# Interface mutations in a minibinder against flavodoxin

The target is flavodoxin from Pseudomonadota.

Target sequence: MENTVIVFYSRTGTTRQVAEQLAAQLGAEVHEVRDVRSRAGLAGDVRCVVDNLLQRHVAYAYDGRPLAAYDQVVLLTPIWIGRLAAPMRSFLADQGRVQGRLAVVCLMASRGAFNAIEEVARLSGKVPQPVLALLQRQVQTGEAREMLDGFVGQIAAAAQADGGARRAWLSPHEA

Starting minibinder sequence: DKIKDSFLFANYLNFAKEEPEYYKWLKKNAKKVDLSDKKEIEKLVLELAEKMRKDGKSETRVQLFALPPESFLTSQ

Structure prediction before any mutation:
Amino acid sequence: MENTVIVFYSRTGTTRQVAEQLAAQLGAEVHEVRDVRSRAGLAGDVRCVVDNLLQRHVAYAYDGRPLAAYDQVVLLTPIWIGRLAAPMRSFLADQGRVQGRLAVVCLMASRGAFNAIEEVARLSGKVPQPVLALLQRQVQTGEAREMLDGFVGQIAAAAQADGGARRAWLSPHEA
Amino acid sequence: DKIKDSFLFANYLNFAKEEPEYYKWLKKNAKKVDLSDKKEIEKLVLELAEKMRKDGKSETRVQLFALPPESFLTSQ
Repeated sequence: MENTVIVFYSRTGTTRQVAEQLAAQLGAEVHEVRDVRSRAGLAGDVRCVVDNLLQRHVAYAYDGRPLAAYDQVVLLTPIWIGRLAAPMRSFLADQGRVQGRLAVVCLMASRGAFNAIEEVARLSGKVPQPVLALLQRQVQTGEAREMLDGFVGQIAAAAQADGGARRAWLSPHEA
Repeated sequence: DKIKDSFLFANYLNFAKEEPEYYKWLKKNAKKVDLSDKKEIEKLVLELAEKMRKDGKSETRVQLFALPPESFLTSQ
């Protein structure tokens, strides 16, 4: 009936961890936007900073279906230097149009969630709802669990409202 | 700590971190409300959304800060 996809980018694994937990809770397909060139080590750190400061389009790999094929899209991305991480930004610039509902989780060291969500909205054509901003510390300490549970509840509530509108439309004609 | 007991408020605080004036405003005004009461949090956030709109922030930013989505709020 309803199909849901989680698409994430993760440099060091923290975002992947959250994406996998969320996928289990939602029963969703999961696809990764992957680096083509390594971002490991100090050289990788510098490349991440430069790519985001200059807002460069970067190479990435993605094996999933188009986002427009899904009723619910959930994006998970780290925030670099106060903005959407370059691989996710590049993916969305190329193929980020969403037809269904769009939800976003941002993982950050300290800040940048507003900027990242504005970028996602611009690139996808949809204002994301719900949205969640998590600190890396909150994920590492387990404090994020209640916030993730609440986020899942918000997605479920949005799906119920949408399904109710569709059923109401069909009920008068198909009774 | 009431702030930690409310995932909705914690999320708004995390978003506000890049806007010090709104972060400070939220922290100050949250002292006046029951953070276990979703309706009081929603009222507080709507007040912030109006402040952001007066400050000339984009409607995208206002909506992200002010919601749960209006359809979510009004359809409940």

Every statement about binding comes from a prediction, and structures and outcomes alike are computed rather than measured.

## Helix 1 and the region around helix 4

When N11->S + N14->Y is introduced into the starting binder, the predicted complex is far weaker. Both asparagines lie in helix 1, facing a target strand. N11 hydrogen-bonds to the backbone of target V131 and A133, and N14 to the A133 backbone and to Q138. Serine may be too short and tyrosine too bulky to keep these bonds, but the mutant has no reliable modelled position, and the two effects cannot be separated.

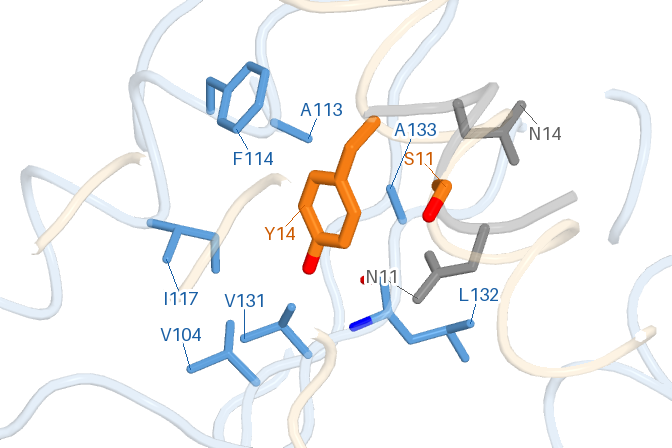
N11->S + N14->Y laid onto the earlier pose near target V131, L132 and A133, with old side chains gray, new ones orange and target residues blue. Here and below, any dashes link polar atoms that lie close in one sampled model; a bond that most other predictions lack is treated as absent in the text.

With K4->L + S58->M in place, predicted binding falls sharply. Both are binder loop positions. K4 makes no lasting contact, whereas S58 hydrogen-bonds to target E118. Methionine has no hydroxyl to offer that carboxylate, which could explain why the mutant finds no settled pose, although an effect of L4 cannot be excluded.

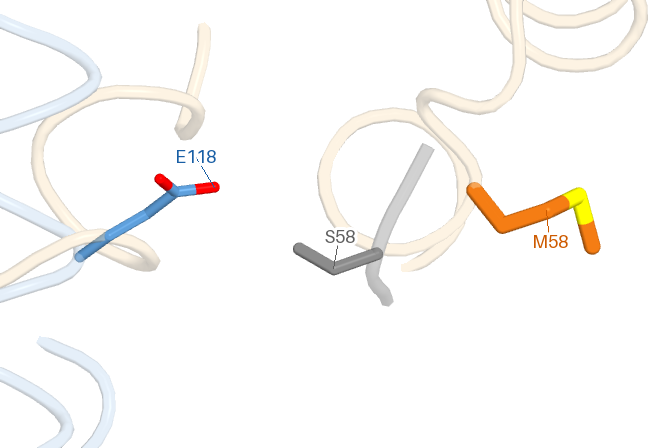
S58->M laid onto the earlier pose beside target E118.

As for N11->I + Q63->V, the binder is expected to bind far worse. Q63, in helix 4, only grazes target V127, so the likelier cost lies at binder position 11, where isoleucine cannot replace the amide's hydrogen bonds to the target backbone. This remains an inference, since the mutations come together and the mutant cannot be placed with confidence.

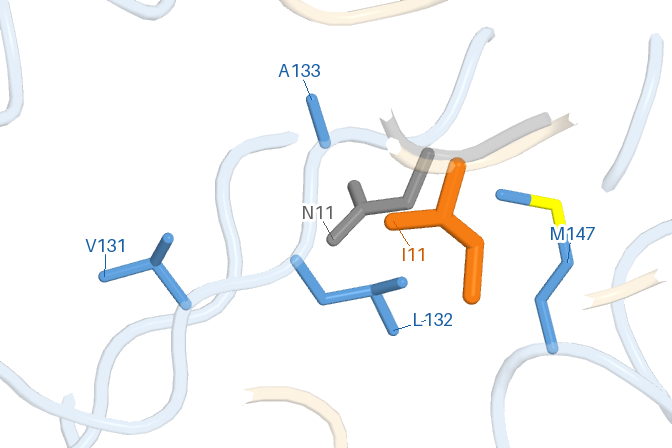
N11->I laid onto the earlier pose near target V131, L132, A133 and M147.

The L64->V mutant is predicted to be a far worse binder than the running best, which is still the starting design. From helix 4, L64 rests on a hydrophobic patch formed by target F114, I117 and V131. Valine is also nonpolar but is one carbon smaller, and may leave the patch underfilled. No dependable pose is available to confirm this.

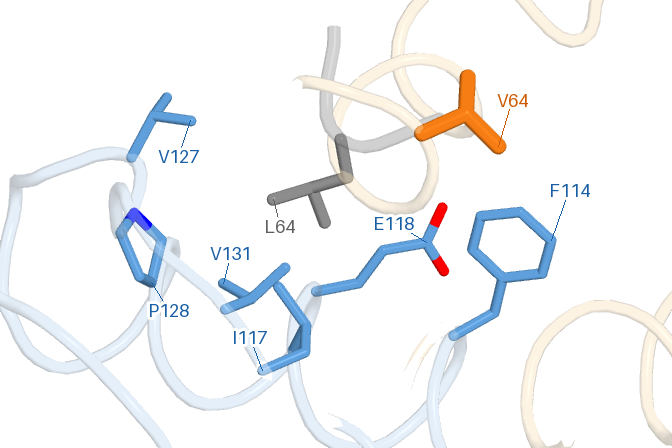
L64->V laid onto the earlier pose among target F114, I117 and V131.

When K17->H is introduced, the modelled complex is far weaker and its geometry uncertain. K17, in helix 1, lies against target L135. Lysine can pack against a leucine through its long, flexible hydrocarbon stem, which the shorter, stiffer histidine probably imitates poorly.

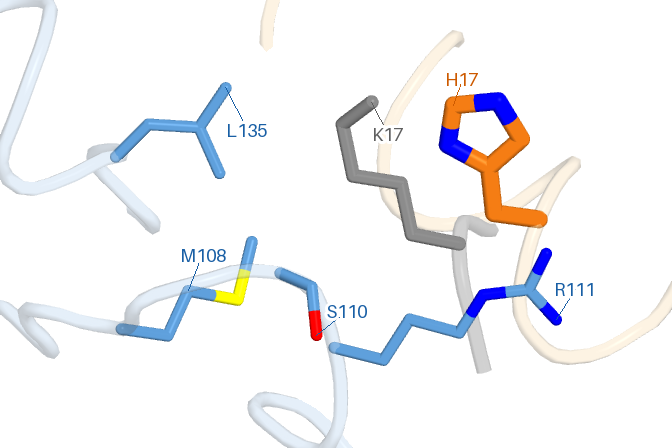
K17->H with target M108, S110, R111 and L135.

With L64->I in place, predicted binding rises, and this mutant becomes the running best. Isoleucine touches the same target residues as leucine (F114, I117 and V131), so the contacts alone do not explain the gain. Because valine shares isoleucine's branching yet fares badly, the patch plausibly needs the full volume of leucine and prefers it in isoleucine's shape.

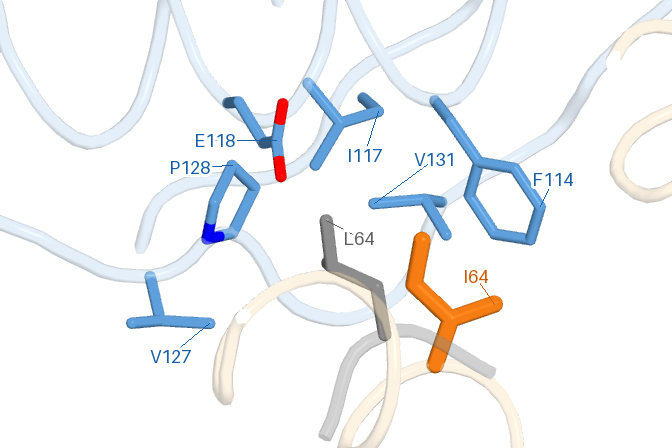
L64->I with target F114, I117 and V131.

## The aromatic contacts and the strand-facing side of helix 1

As for F15->Y + F65->V, the binder ends up binding far worse in the prediction, with no well-defined pose. Binder F15 sits between a target helix (A113, F114, I117) and strand (V131, L132, A133), while binder F65 leans on F114. Tyrosine may push a hydroxyl into nonpolar surroundings, and valine gives up an aromatic contact. Either could account for the loss.

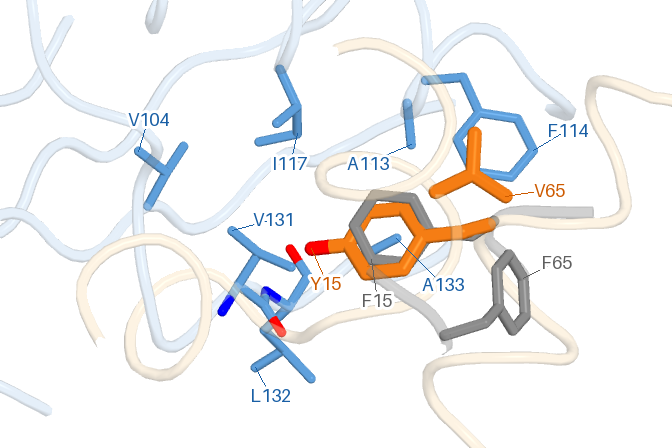
F15->Y + F65->V laid onto the earlier pose near target A113, F114, I117 and V131.

Against this target, the N14->L mutant is computed to be a far worse binder than the running best. Leucine is close to asparagine in size, but its side chain cannot hydrogen-bond to the target's A133 backbone or to Q138. Although the mutant's placement is unresolved, the result suggests that filling this space is not enough.

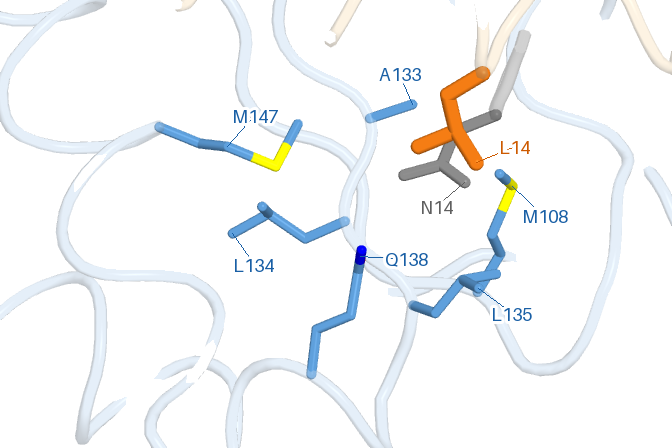
N14->L with target A133, L135 and Q138.

When N14->S is introduced, the predicted complex is again far weaker and has no trustworthy geometry. Serine can form hydrogen bonds, but its short side chain is unlikely to bridge target A133 and Q138 as the amide does. Binder position 14 appears to need both polarity and reach.

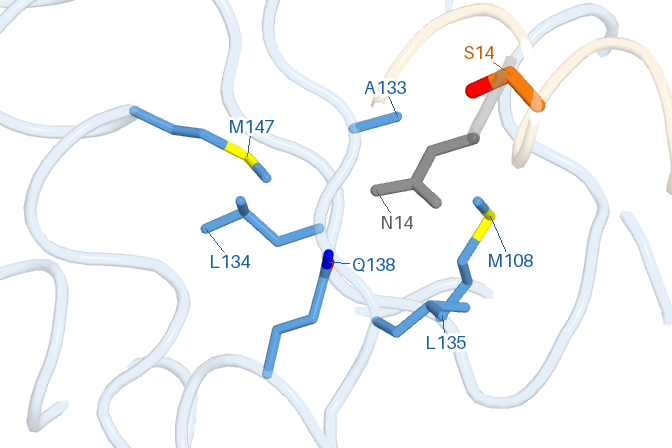
N14->S with target A133, L135 and Q138.

With A10->N + A66->G in place, modelled binding rises, and both mutations are carried forward. In helix 1, N10 lies against target M147, as alanine did. Binder loop position 66, previously without a stable contact, now brushes target W169, and binder F72 gains packing against the same tryptophan. Glycine may let the loop settle closer, but neither mutation can be credited alone.

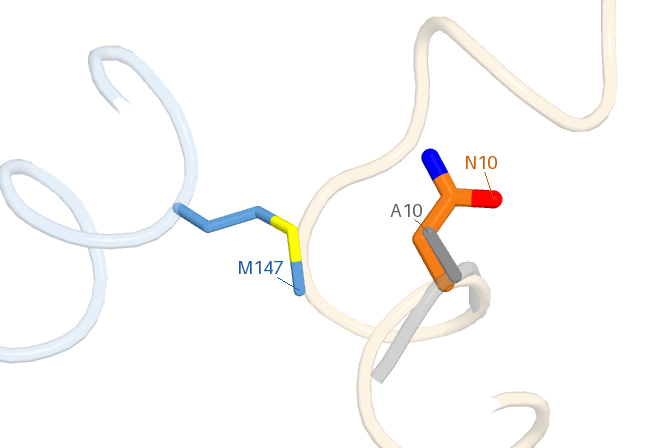
A10->N beside target M147.

As for N11->M, the binder is predicted to bind worse than the new running best. Methionine gives up the hydrogen bonds to target V131 and A133 and the packing against L132, and merely skims M147. The binder shifts, bringing its I64 against target E118 and its L67 against V127 and Q129. Meanwhile, binder F7 leaves target G150, N10 leaves M147, and N14 loses its bond to A133. N11 thus seems to hold helix 1 in register with the strand.

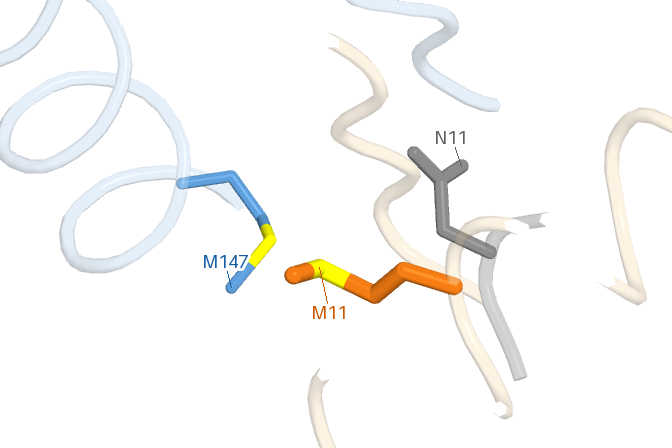
N11->M near target M147, with the old binder laid onto the new pose.

The N14->S + K17->G mutant is expected to be a far worse binder than the running best, and its position on the target is uncertain. The mutations remove the amide that bonds to target A133 and Q138 and shorten two side chains that touch L135. Serine was already very costly alone, so any further penalty from glycine, which tends to loosen helices, cannot be judged.

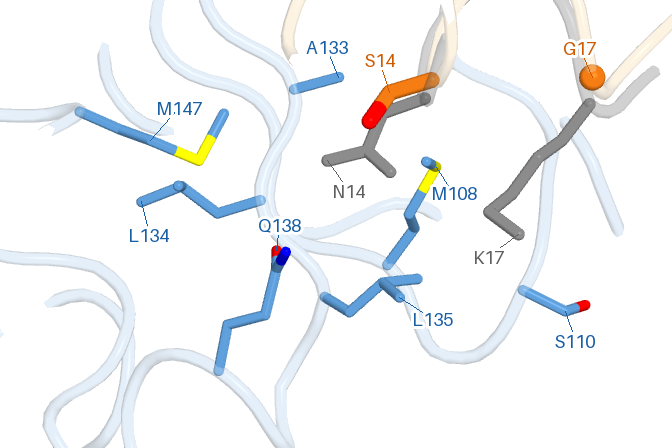
N14->S + K17->G with target A133, L135 and Q138.

## The flanks of the interface and the loop after helix 4

When F7->Q + P68->V is introduced, the computed complex is far weaker. In helix 1, F7 lies against target M147 and G150, whereas glutamine touches E146 and M147 and hydrogen-bonds to E146. In the binder loop, valine loses proline's contact with target W169, and binder F72 also leaves that ring. The new hydrogen bond evidently does not compensate, though the penalty cannot be assigned to one mutation.

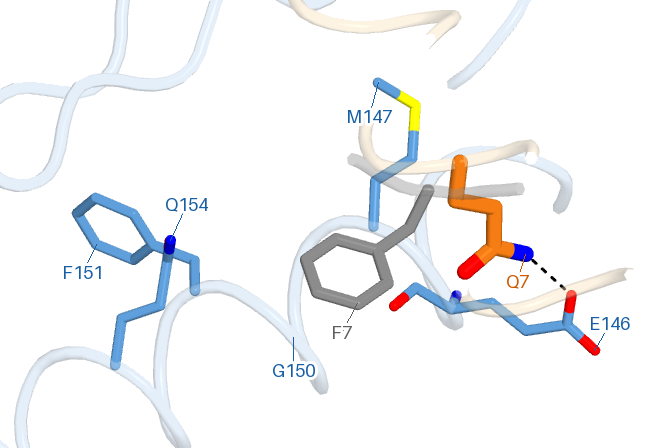
F7->Q with target E146, M147 and G150.

With E42->F in place, predicted binding stays about level, and the mutation is not kept. Neither side chain makes a lasting target contact from this position in helix 3. Binder P68 and F72 lose their packing against target W169 without evident cost, which cautions against giving those contacts much weight.

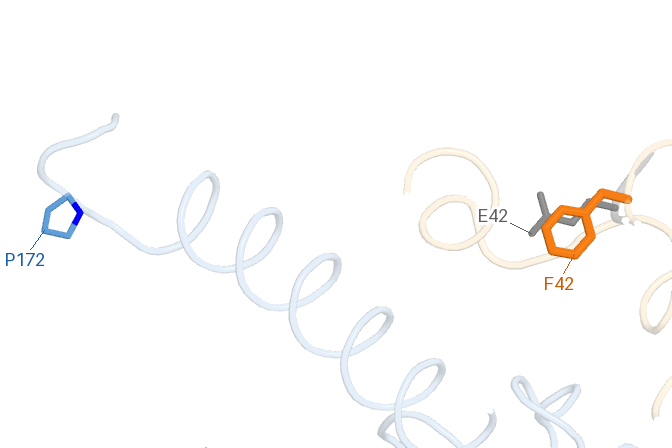
E42->F with target P172.

As for N11->L + P68->V, the binder ends up with far worse predicted binding and no reliable pose. Leucine cannot reproduce the bonds from binder N11 to the backbone of target V131 and A133, and valine replaces a proline that rests on target W169. The effects are not separable, but every mutant that replaces N11 has fared worse.

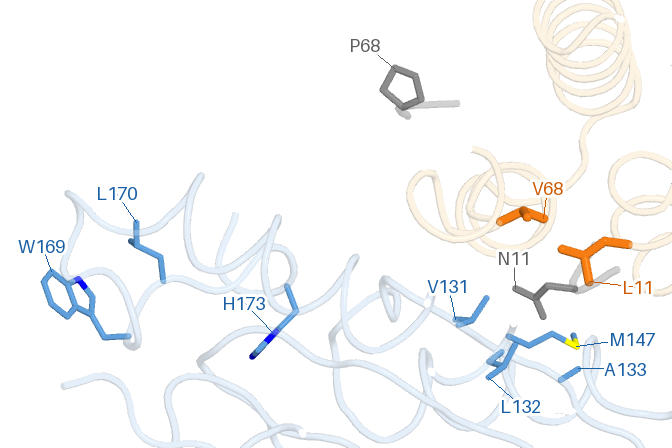
N11->L + P68->V with target V131, L132, A133 and W169.

The F7->A + P69->A mutant is predicted to be a better binder than the running best, and replaces it. Binder A7 keeps the contact with target M147 and touches E146 in place of G150. Binder A69 loses proline's contact with target W169, from which P68 and F72 also withdraw. These contacts do not readily explain the gain, and one mutation could be masking a cost of the other.

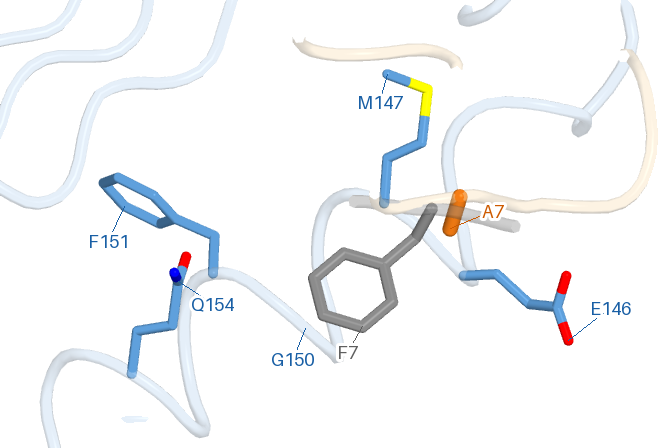
F7->A with target E146, M147 and G150.

When K17->H + R61->Y is introduced, the modelled complex is far weaker. R61, in helix 4, forms a salt bridge with target E118, hydrogen-bonds to N115 and lies against F114, and tyrosine retains only the F114 contact. Binder H17 trades target L135 for packing against R111 and a bond to the S110 backbone. As the pose shifts, binder N14 reaches L135, but binder E18 loses its bonds to the backbone of target A113 and N115, and E19 leaves F114. The damaged polar network is a plausible cause, although histidine alone was already very costly.

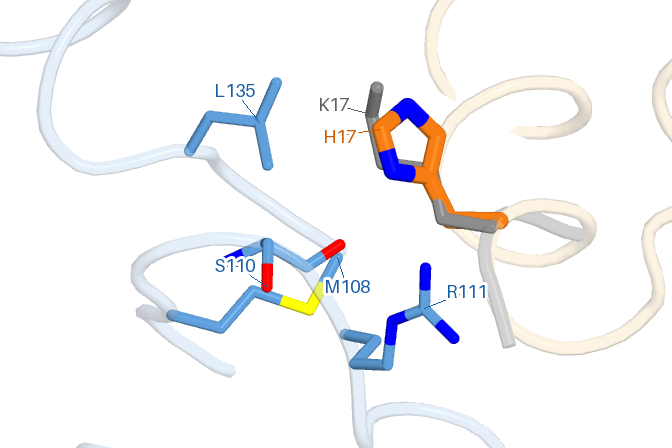
K17->H with target M108, S110, R111 and L135.

With A69->P in place, predicted binding rises, and the restored proline is kept. Where alanine made no stable contact, P69 lies against target W169 and E174. Binder P68 and F72 return to W169, and binder Q63 moves there from target V127. Proline may both stiffen the loop and offer its ring to the tryptophan. This mutant differs from the earlier A10->N + A66->G design only by F7->A and ranks above it, so alanine at position 7 appears favorable in itself.

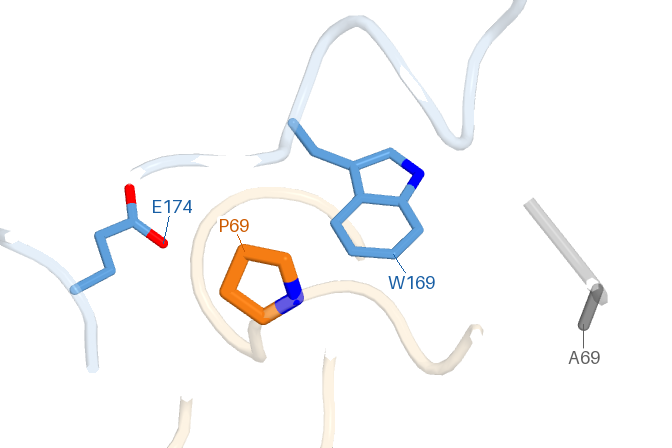
A69->P near target W169 and E174, with the old binder laid onto the new pose.

## The interface as a whole

The best design overall carries F7->A + A10->N + L64->I + A66->G. It is predicted to bind far better than the start, and its interface is modelled with confidence.

Final sequence: DKIKDSALFNNYLNFAKEEPEYYKWLKKNAKKVDLSDKKEIEKLVLELAEKMRKDGKSETRVQIFGLPPESFLTSQ

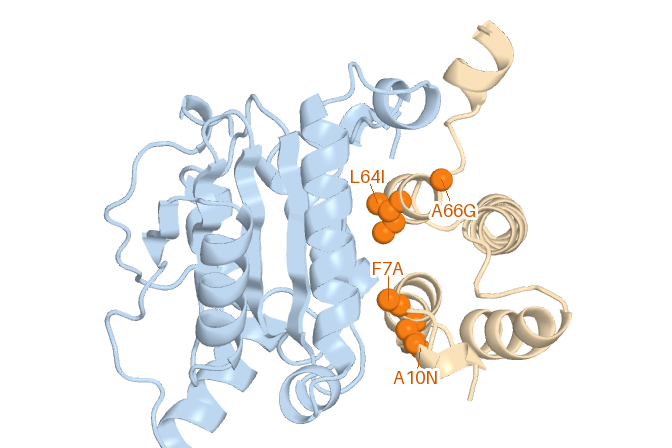
The final complex, with the target pale blue, the binder pale orange and side chains that differ from the start as orange spheres.

The predictions favor asparagines at binder positions 11 and 14, where they hydrogen-bond to the target strand at V131 and A133. Beside them, the target's F114, I117 and V131 call for substantial nonpolar side chains, supplied by F15, F65 and position 64, where isoleucine ranks above leucine and valine far below. Lysine is preferred to histidine at binder position 17, against target L135. The best model also retains a polar network, with binder E18 bonding to the target backbone from G112 to N115, and binder S58 and R61 engaging E118, although none of these is tested alone.

At the flanks, the predictions favor a small alanine at binder position 7, N10 and G66 as a pair, and proline at 69 against target W169, with less direct support for P68. The changes to avoid are those that replace the strand-binding amides, shrink the hydrophobic contacts or remove the partners of target E118.